# Nanobody mutations against an Acinetobacter type 1 fimbrial protein

The target was a type 1 fimbrial protein from an unclassified Acinetobacter, possibly a single domain of it: MAQNIAFKGIHLSPISATDLDESDKTLLINKATGASVKHPVFIQISTPGGWNIVDLSAPWDTQARSIVYGTSNVARVGFRVSYFSKTGIVDAQDATARVNYTLHYN

Starting nanobody, numbered sequentially along the chain: QVQLVESGGGLVQAGGSLRLSCAASRSLDNIVLMGWYRQAPGKQRELVADIFMYGETDYADSVKGRFTIARDNAKNTAYLQMNSLKPEDTAVYYCNAVIDRRKPQHLWGQGTQVTVSS

The two are predicted to dock like this:
Amino acid sequence: MAQNIAFKGIHLSPISATDLDESDKTLLINKATGASVKHPVFIQISTPGGWNIVDLSAPWDTQARSIVYGTSNVARVGFRVSYFSKTGIVDAQDATARVNYTLHYN
Amino acid sequence: QVQLVESGGGLVQAGGSLRLSCAASRSLDNIVLMGWYRQAPGKQRELVADIFMYGETDYADSVKGRFTIARDNAKNTAYLQMNSLKPEDTAVYYCNAVIDRRKPQHLWGQGTQVTVSS
């Protein structure tokens, strides 16, 4: 019996271990040259409604899953990208982060 | 819990119009997607149209240019304007909502009959 291949979603992972905060794997380190040393912002990814914050160290089967939607010819996956401040203080700064993604099928 | 309340179906002549409504019961829920599926006798349920919480829309090829989906986030309501109806559009139309939770949660309406006479 032939298997049907269906797109199931996107797995997010760090490009390197140094892209993630040491203690909170939901936080991407701001790699911008102009990042604040004293009050760095972090970048955090969640499902589109904000309900599930993505643990970037989690494997596919336990990572928070974005919904897959669209018609027969197009599959769409949405994410929310947010700034996070550990200190509650935000200095003027540039913000840049990177993340790897992998498409998952049946 | 989010409940879906559907309205607007009925009998219409070919070339006519109908407007379906689907209202979700909660205004601040994480309803990321609303839309309609339809099922004609002897056929599989098919996606007709959906609309993402940020306004992006998608349509089945068979309804493009004739149907328009819209969403009023303040009322948690989606609308399907169906113009230039054809007998082939005859089906039960089901409202669907997807809620952003730990796993995506699908909710379905009970279905509304649309009948297009030739």
């Amino acid at each position: 019996m032939a298997q049907n291949i269906a797109f199931k979603g996107i797995h997010l992972s760090p490009i390197s271990a140094t892209d993630l905060d040491e203690s909170d794997k939901t936080l991407l380190i701001n790699k911008a040259t102009g990042a604040s040393v004293k009050h760095p912002v972090f970048i955090q990814i969640s499902t589109p409604g904000g309900w599930n914050i993505v643990d970037l160290s989690a494997p596919w089967d336990t990572q928070a899953r974005s919904i897959v939607y669209g018609t027969s010819n197009v599959a769409r996956v949405g994410f929310r990208v947010s700034y996070f401040s550990k200190t509650g203080i935000v200095d003027a700064q540039d913000a840049t982060a990177r993340v790897n993604y992998t498409l998952h099928y049946n | 819990q989010v409940q879906l309340v559907e309205s607007g179906g009925g009998l219409v002549q070919a070339g006519g119009s109908l407007r379906l409504s689907c209202a979700a019961s909660r205004s601040l829920d994480n309803i990321v997607l609303m839309g309609w599926y339809r099922q004609a006798p002897g056929k599989q349920r098919e996606l007709v149209a959906d609309i993402f919480m940020y306004g992006e829309t998608d349509y089945a090829d068979s309804v493009k240019g004739r149907f328009t989906i819209a969403r009023d986030n303040a009322k948690n309501t989606a609308y399907l304007q169906m113009n230039s109806l054809k007998p082939e559009d005859t089906a039960v139309y089901y409202c669907n909502a997807v809620i952003d939770r730990r796993k995506p949660q699908h909710l379905w309406g009970q279905g509304t009959q649309v009948t297009v006479s030739s």

All structures and outcomes here came from computational predictions of the interface, and none was measured.

## N30→K/R102→S

This variant came out behind the starting nanobody, the first parent, in the prediction. N30 in CDR1 had only grazed target G49 and W51, while R102 in CDR3 had brushed target W51 and N52. The variant could not be placed reliably, and such faint contacts did not explain the loss.

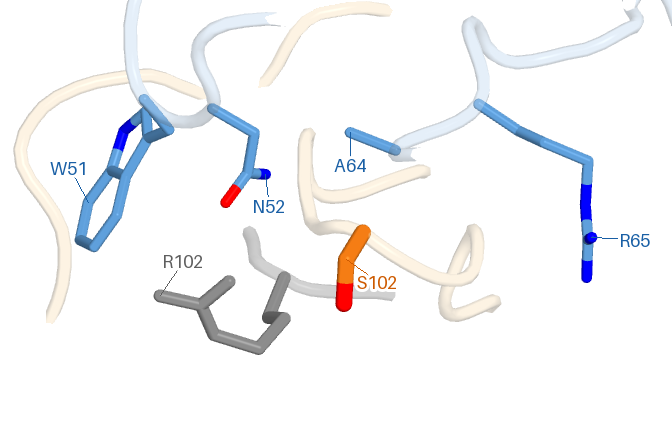
R102→S near target W51 and N52, with the old side chain gray, the new one orange and target residues blue. Each close-up shows one of several predicted models, with close polar atoms joined by dashes; the text counts only contacts that most of the models share.

## D50→H/D58→W

Predicted binding was reduced. Within CDR2, D50 had hardly touched target G70, but D58 had hydrogen-bonded to target T71 and formed a salt bridge with R76. Tryptophan removed that charge and added bulk, a possible cost, although the new pose was uncertain and histidine could also have contributed.

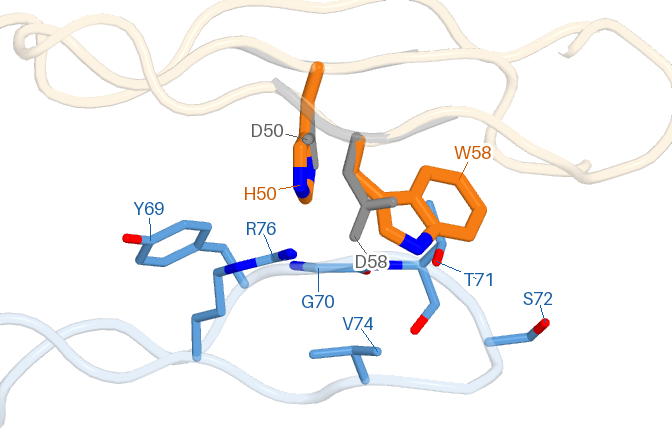
D50→H/D58→W overlaid on the parent's pose, near target G70, T71 and R76.

## N30→Y/D100→N

By the model, this pair was less likely to bind. D100 in CDR3 had hydrogen-bonded to target T47 and the backbone of G49 and G50. A neutral amide may suit that loop less well than a carboxylate, but with no dependable pose, its effect could not be separated from the larger ring at position 30.

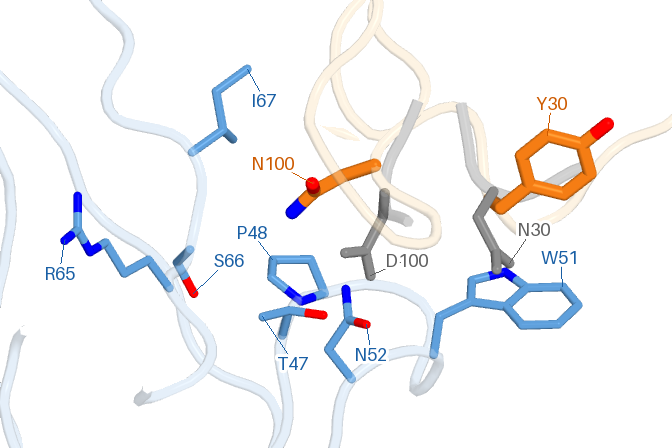
N30→Y/D100→N near target T47, P48 and W51.

## R101→I

Isoleucine at this CDR3 position reduced predicted binding. R101 had bonded to target N52 through its own backbone, which isoleucine could in principle also do. The variant's placement was unresolved, and the old contact offered no clear explanation.

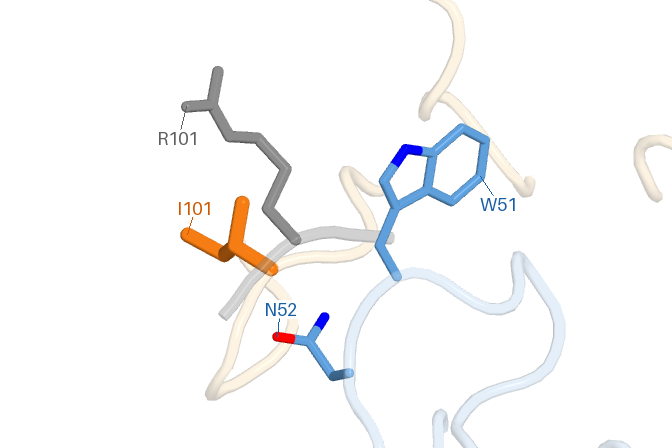
R101→I beside target W51 and N52.

## D58→P

Predicted binding was essentially unchanged. Proline could not reproduce the aspartate's salt bridge to target R76 or its side-chain hydrogen bonds to T71, which suggested that these were dispensable. The modelled pose was too uncertain to show what replaced them.

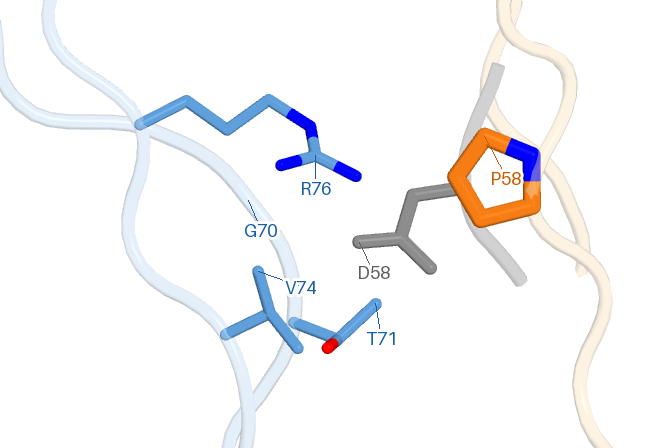
D58→P beside target G70, T71 and R76.

## D58→E/D100→T

The prediction put this variant behind the parent. Glutamate lengthened the acid facing target R76, while threonine put a short, neutral side chain where D100 had bonded to the target's T47–G50 loop. Losing the latter carboxylate was a plausible cause, but no trustworthy pose emerged and neither mutation was tested alone.

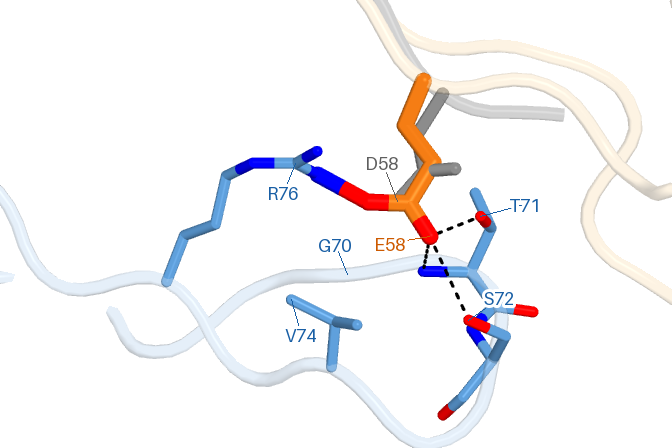
D58→E near target T71 and R76.

## L33→R

Arginine made the nanobody less likely to bind, by the model. L33 in CDR1 had rested against target I67 and Y69. A long, charged side chain probably fitted this hydrophobic patch poorly, though there was no reliable structure to confirm it.

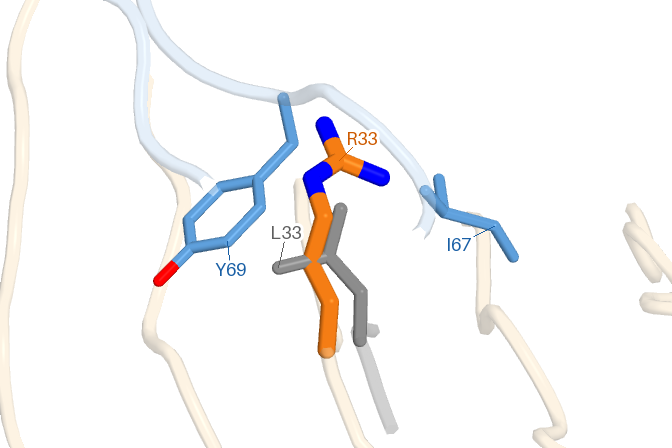
L33→R facing target I67 and Y69.

## Y59→H

This mutation left predicted binding about where it was. Y59 in CDR2 had only skimmed target T71, so there was apparently little to lose. Where the histidine ended up was unclear.

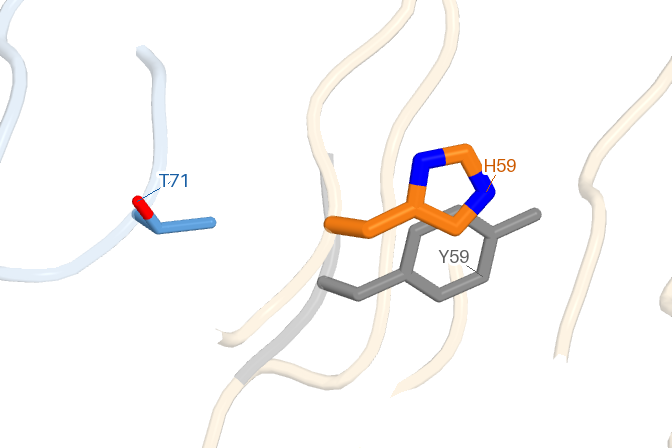
Y59→H near target T71.

## D100→E/P104→Y

Predicted binding was greatly improved, and this variant became the parent. E100 kept the aspartate's hydrogen bonds to target T47, G49 and G50, added one to the W51 backbone, and now lay against P48 and W51 too. The extra methylene probably let the carboxylate reach further along the loop, where backbone NH groups make good partners for an acid.

Also in CDR3, P104 had simply leaned on target I67, whereas Y104 covered S66 and I67 and hydrogen-bonded to the I67 backbone. Binder R101 gained contact with target W51, while binder D58 lost a hydrogen bond to target T71. This comparison alone could not divide the credit between the mutations.

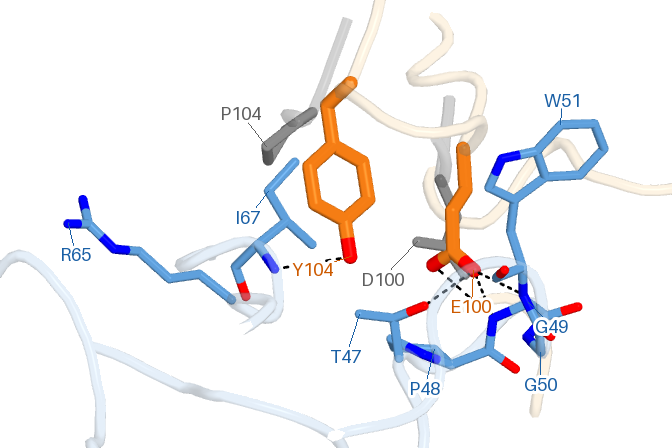
D100→E/P104→Y with the target's T47–W51 loop, R65 and I67.

## M53→F/Y104→P

This combination fell behind the new parent in the prediction. M53 in CDR2 had sat against target P48 and G49, but the stiffer phenylalanine found no lasting contact. Proline at 104 touched target R65 and I67 without the tyrosine's hydrogen bond. Binder Y54 also lost its bond to the target's P48 backbone, and new contacts from binder R102 and K103 evidently did not compensate. Either mutation could have been responsible.

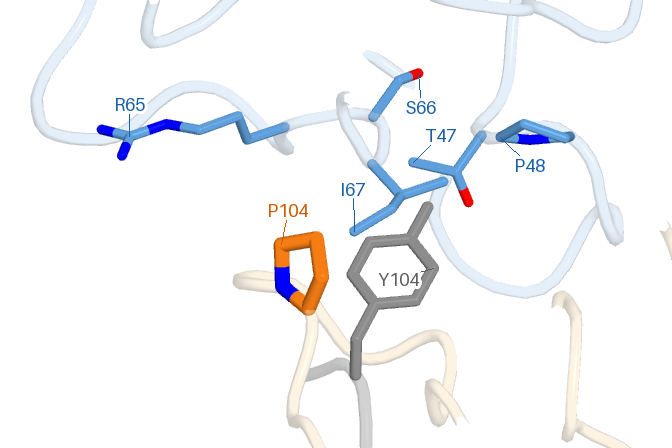
Y104→P near target R65, S66 and I67.

## D50→Q/E56→D

These CDR2 mutations improved predicted binding and were carried forward. In the parent, D50 had been hydrogen-bonded to the backbone of target G70, and Q50 kept that bond. D56 retained the glutamate's hydrogen bond to target Y69 but lost its salt bridge to R76. Binder D58 gained packing against target R76 and lost its bond to the T71 backbone.

These contacts did not readily account for the gain. Removing a negative charge from a cluster of CDR2 acids may have helped, but neither mutation was isolated.

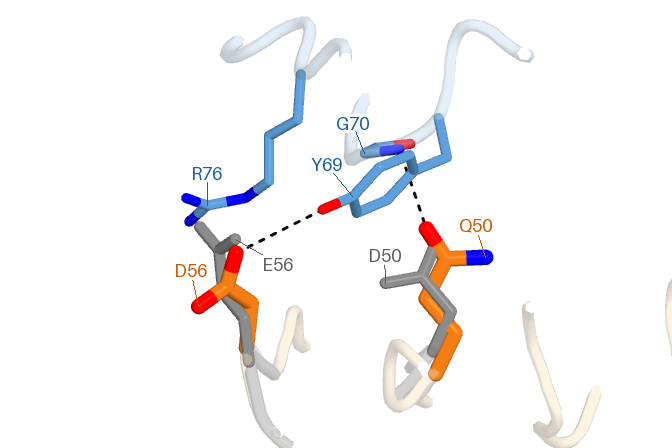
D50→Q/E56→D with target Y69, G70 and R76.

## Y59→K

Lysine made no appreciable difference to predicted binding, and the parent was kept. Like the tyrosine, it made only glancing contact with target T71. Together with the histidine result, this suggested a tolerant position at the edge of the interface.

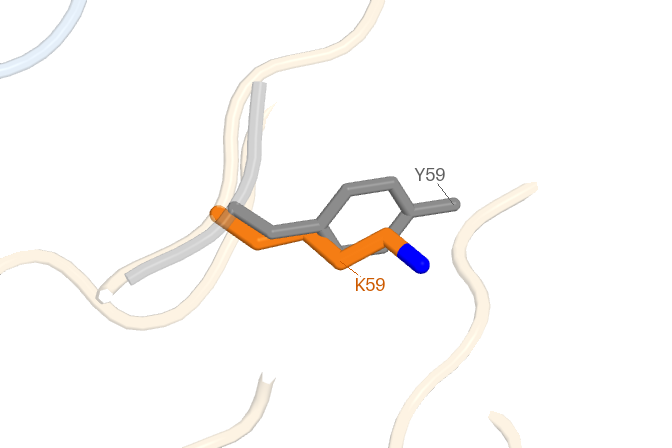
Y59→K, with no target residue close enough to be drawn.

## D58→P

On the current parent, proline came out ahead in the prediction and was adopted. D58 had lain against target G70, T71 and R76, with a salt bridge to the arginine. P58 gave up the charge and settled against Y69, G70 and R76. Nearby, binder F52, Y54 and D56 gained packing on target G78, P48 and Y69, respectively.

The compact, rigid ring may have helped CDR2 sit more snugly. Since the same mutation had been neutral in the starting nanobody, its benefit apparently depended on the mutations acquired in between.

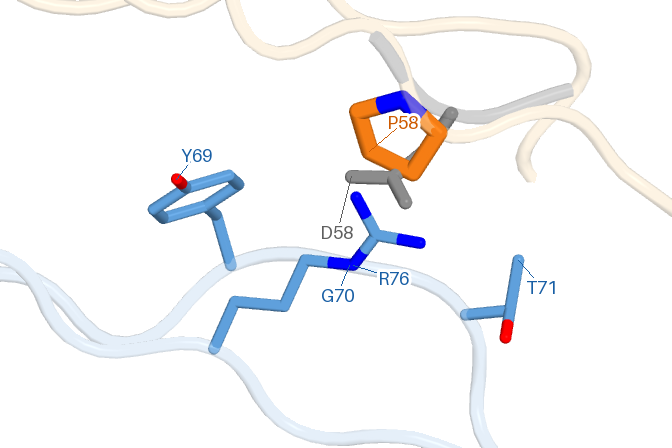
D58→P against target Y69, G70, T71 and R76.

## E100→D

Predicted binding was sharply reduced. The aspartate still hydrogen-bonded to target T47 and the G49 backbone, but lost the glutamate's bonds to G50 and W51 and its packing on T47 and W51. CDR2 loosened as well, with binder F52, M53 and Y54 losing contacts to target G78, G49 and P48, respectively.

This single mutation preserved the charge, so it pointed to side-chain length as the deciding feature. It also suggested that E100 had supplied a good part of the earlier gain from D100→E/P104→Y.

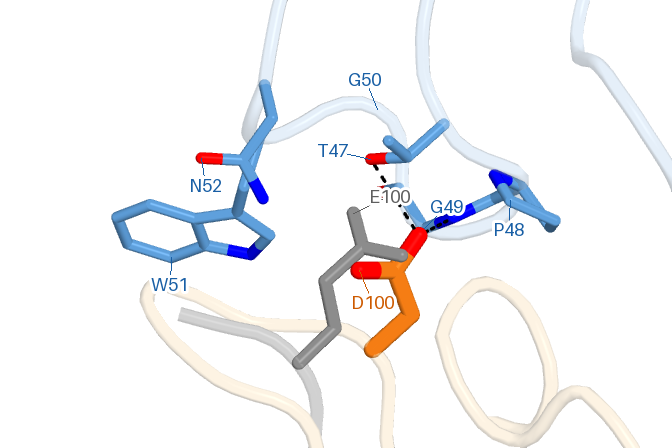
E100→D beside the target loop from T47 to N52.

## L33→F/R101→N

The model rated this variant less likely to bind than the parent. F33 touched both target I67 and Y69, where the leucine had by then touched only Y69. N101 kept its backbone bond to target N52 but lost the arginine's packing on W51. Binder F52, Y54 and E100 each shed a packing contact too.

Arginine's long, flat-ended side chain suits a tryptophan face, and isoleucine had also done worse here, so R101 may have mattered. The bulkier F33 could equally have nudged its neighbours out of place.

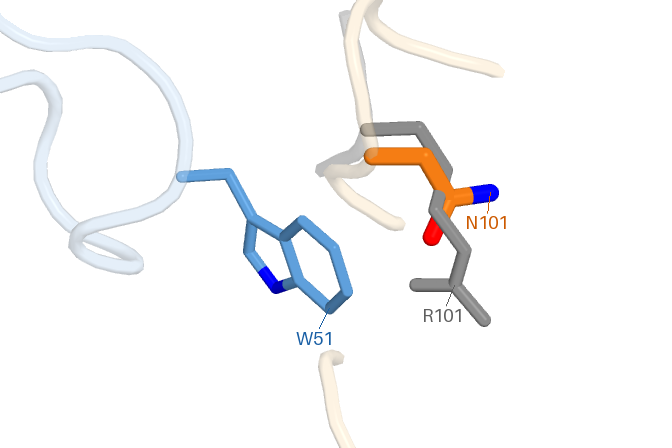
R101→N beside target W51.

## L33→K/Y104→K

The double lysine variant came out far behind in the prediction. L33 had contacted target Y69, and Y104 had covered target S66 and I67 while bonding to the R65 and I67 backbone. No credible pose was found for the variant. Positive charges probably suited these largely nonpolar contacts badly, consistent with L33→R, but the share of each lysine was unknown.

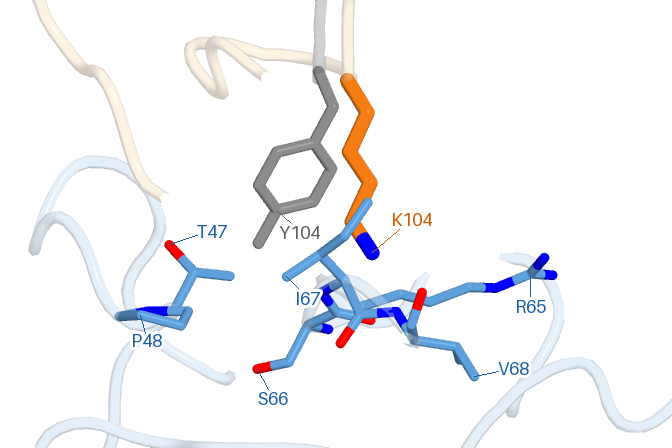
Y104→K overlaid on the parent's pose, near target R65, S66 and I67.

## Y54→R/P58→I

Predicted binding dropped steeply. Y54 in CDR2 had packed against target P48 and hydrogen-bonded to both its backbone and R80. Arginine held no stable contact, perhaps because the target's R80 repelled it. I58 touched the same target residues as the proline, yet binder F52, M53 and D56 all lost packing, while binder T57 gained a backbone bond to target R76. The contacts pointed more toward position 54, although losing proline's rigidity could also have contributed.

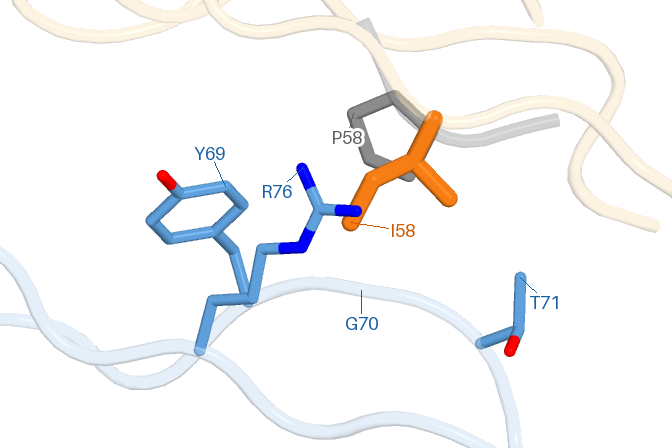
P58→I against target Y69, G70, T71 and R76.

## The final design

The best design carried D50→Q/E56→D/D58→P/D100→E/P104→Y. It came out far ahead of the starting nanobody in the prediction, with a confidently modelled interface in which binder D56 formed a salt bridge to target R76.

Final sequence: QVQLVESGGGLVQAGGSLRLSCAASRSLDNIVLMGWYRQAPGKQRELVAQIFMYGDTPYADSVKGRFTIARDNAKNTAYLQMNSLKPEDTAVYYCNAVIERRKYQHLWGQGTQVTVSS

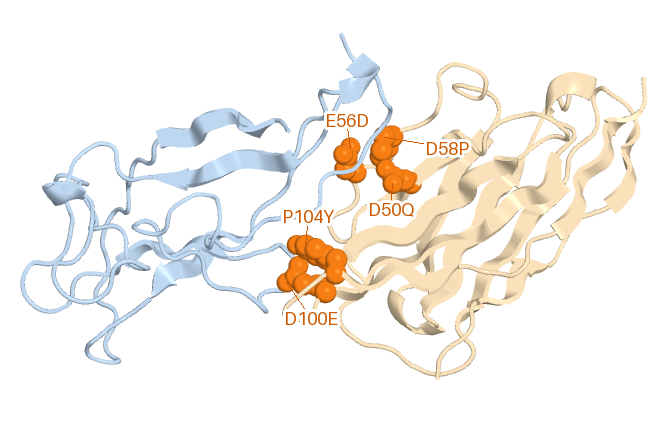
The final complex, with the target pale blue, the nanobody pale orange and the mutated side chains as orange spheres.

## What this target wanted from a binder

The predictions most clearly favored glutamate at binder position 100, an acid long enough to bond along the target's T47–W51 loop. The best design flanked it with R101 against target W51 and Y104 over target S66 and I67, though tyrosine's contribution was never isolated.

On the CDR1 and CDR2 side, the favored surface was largely hydrophobic or aromatic: L33 on target Y69, F52 and M53 around target P48, and Y54 bridging target P48 and R80. Polar Q50 and D56 bonded to target G70 and Y69, and proline was preferred to aspartate at 58 once the other mutations were present. Position 59 tolerated both replacements tried.

The predictions argued against shortening E100, putting a positive charge at 33 or swapping R101 for isoleucine. Positive charges at 54 and 104, and neutral residues at 100, also looked unfavorable, but that evidence came only from paired mutations.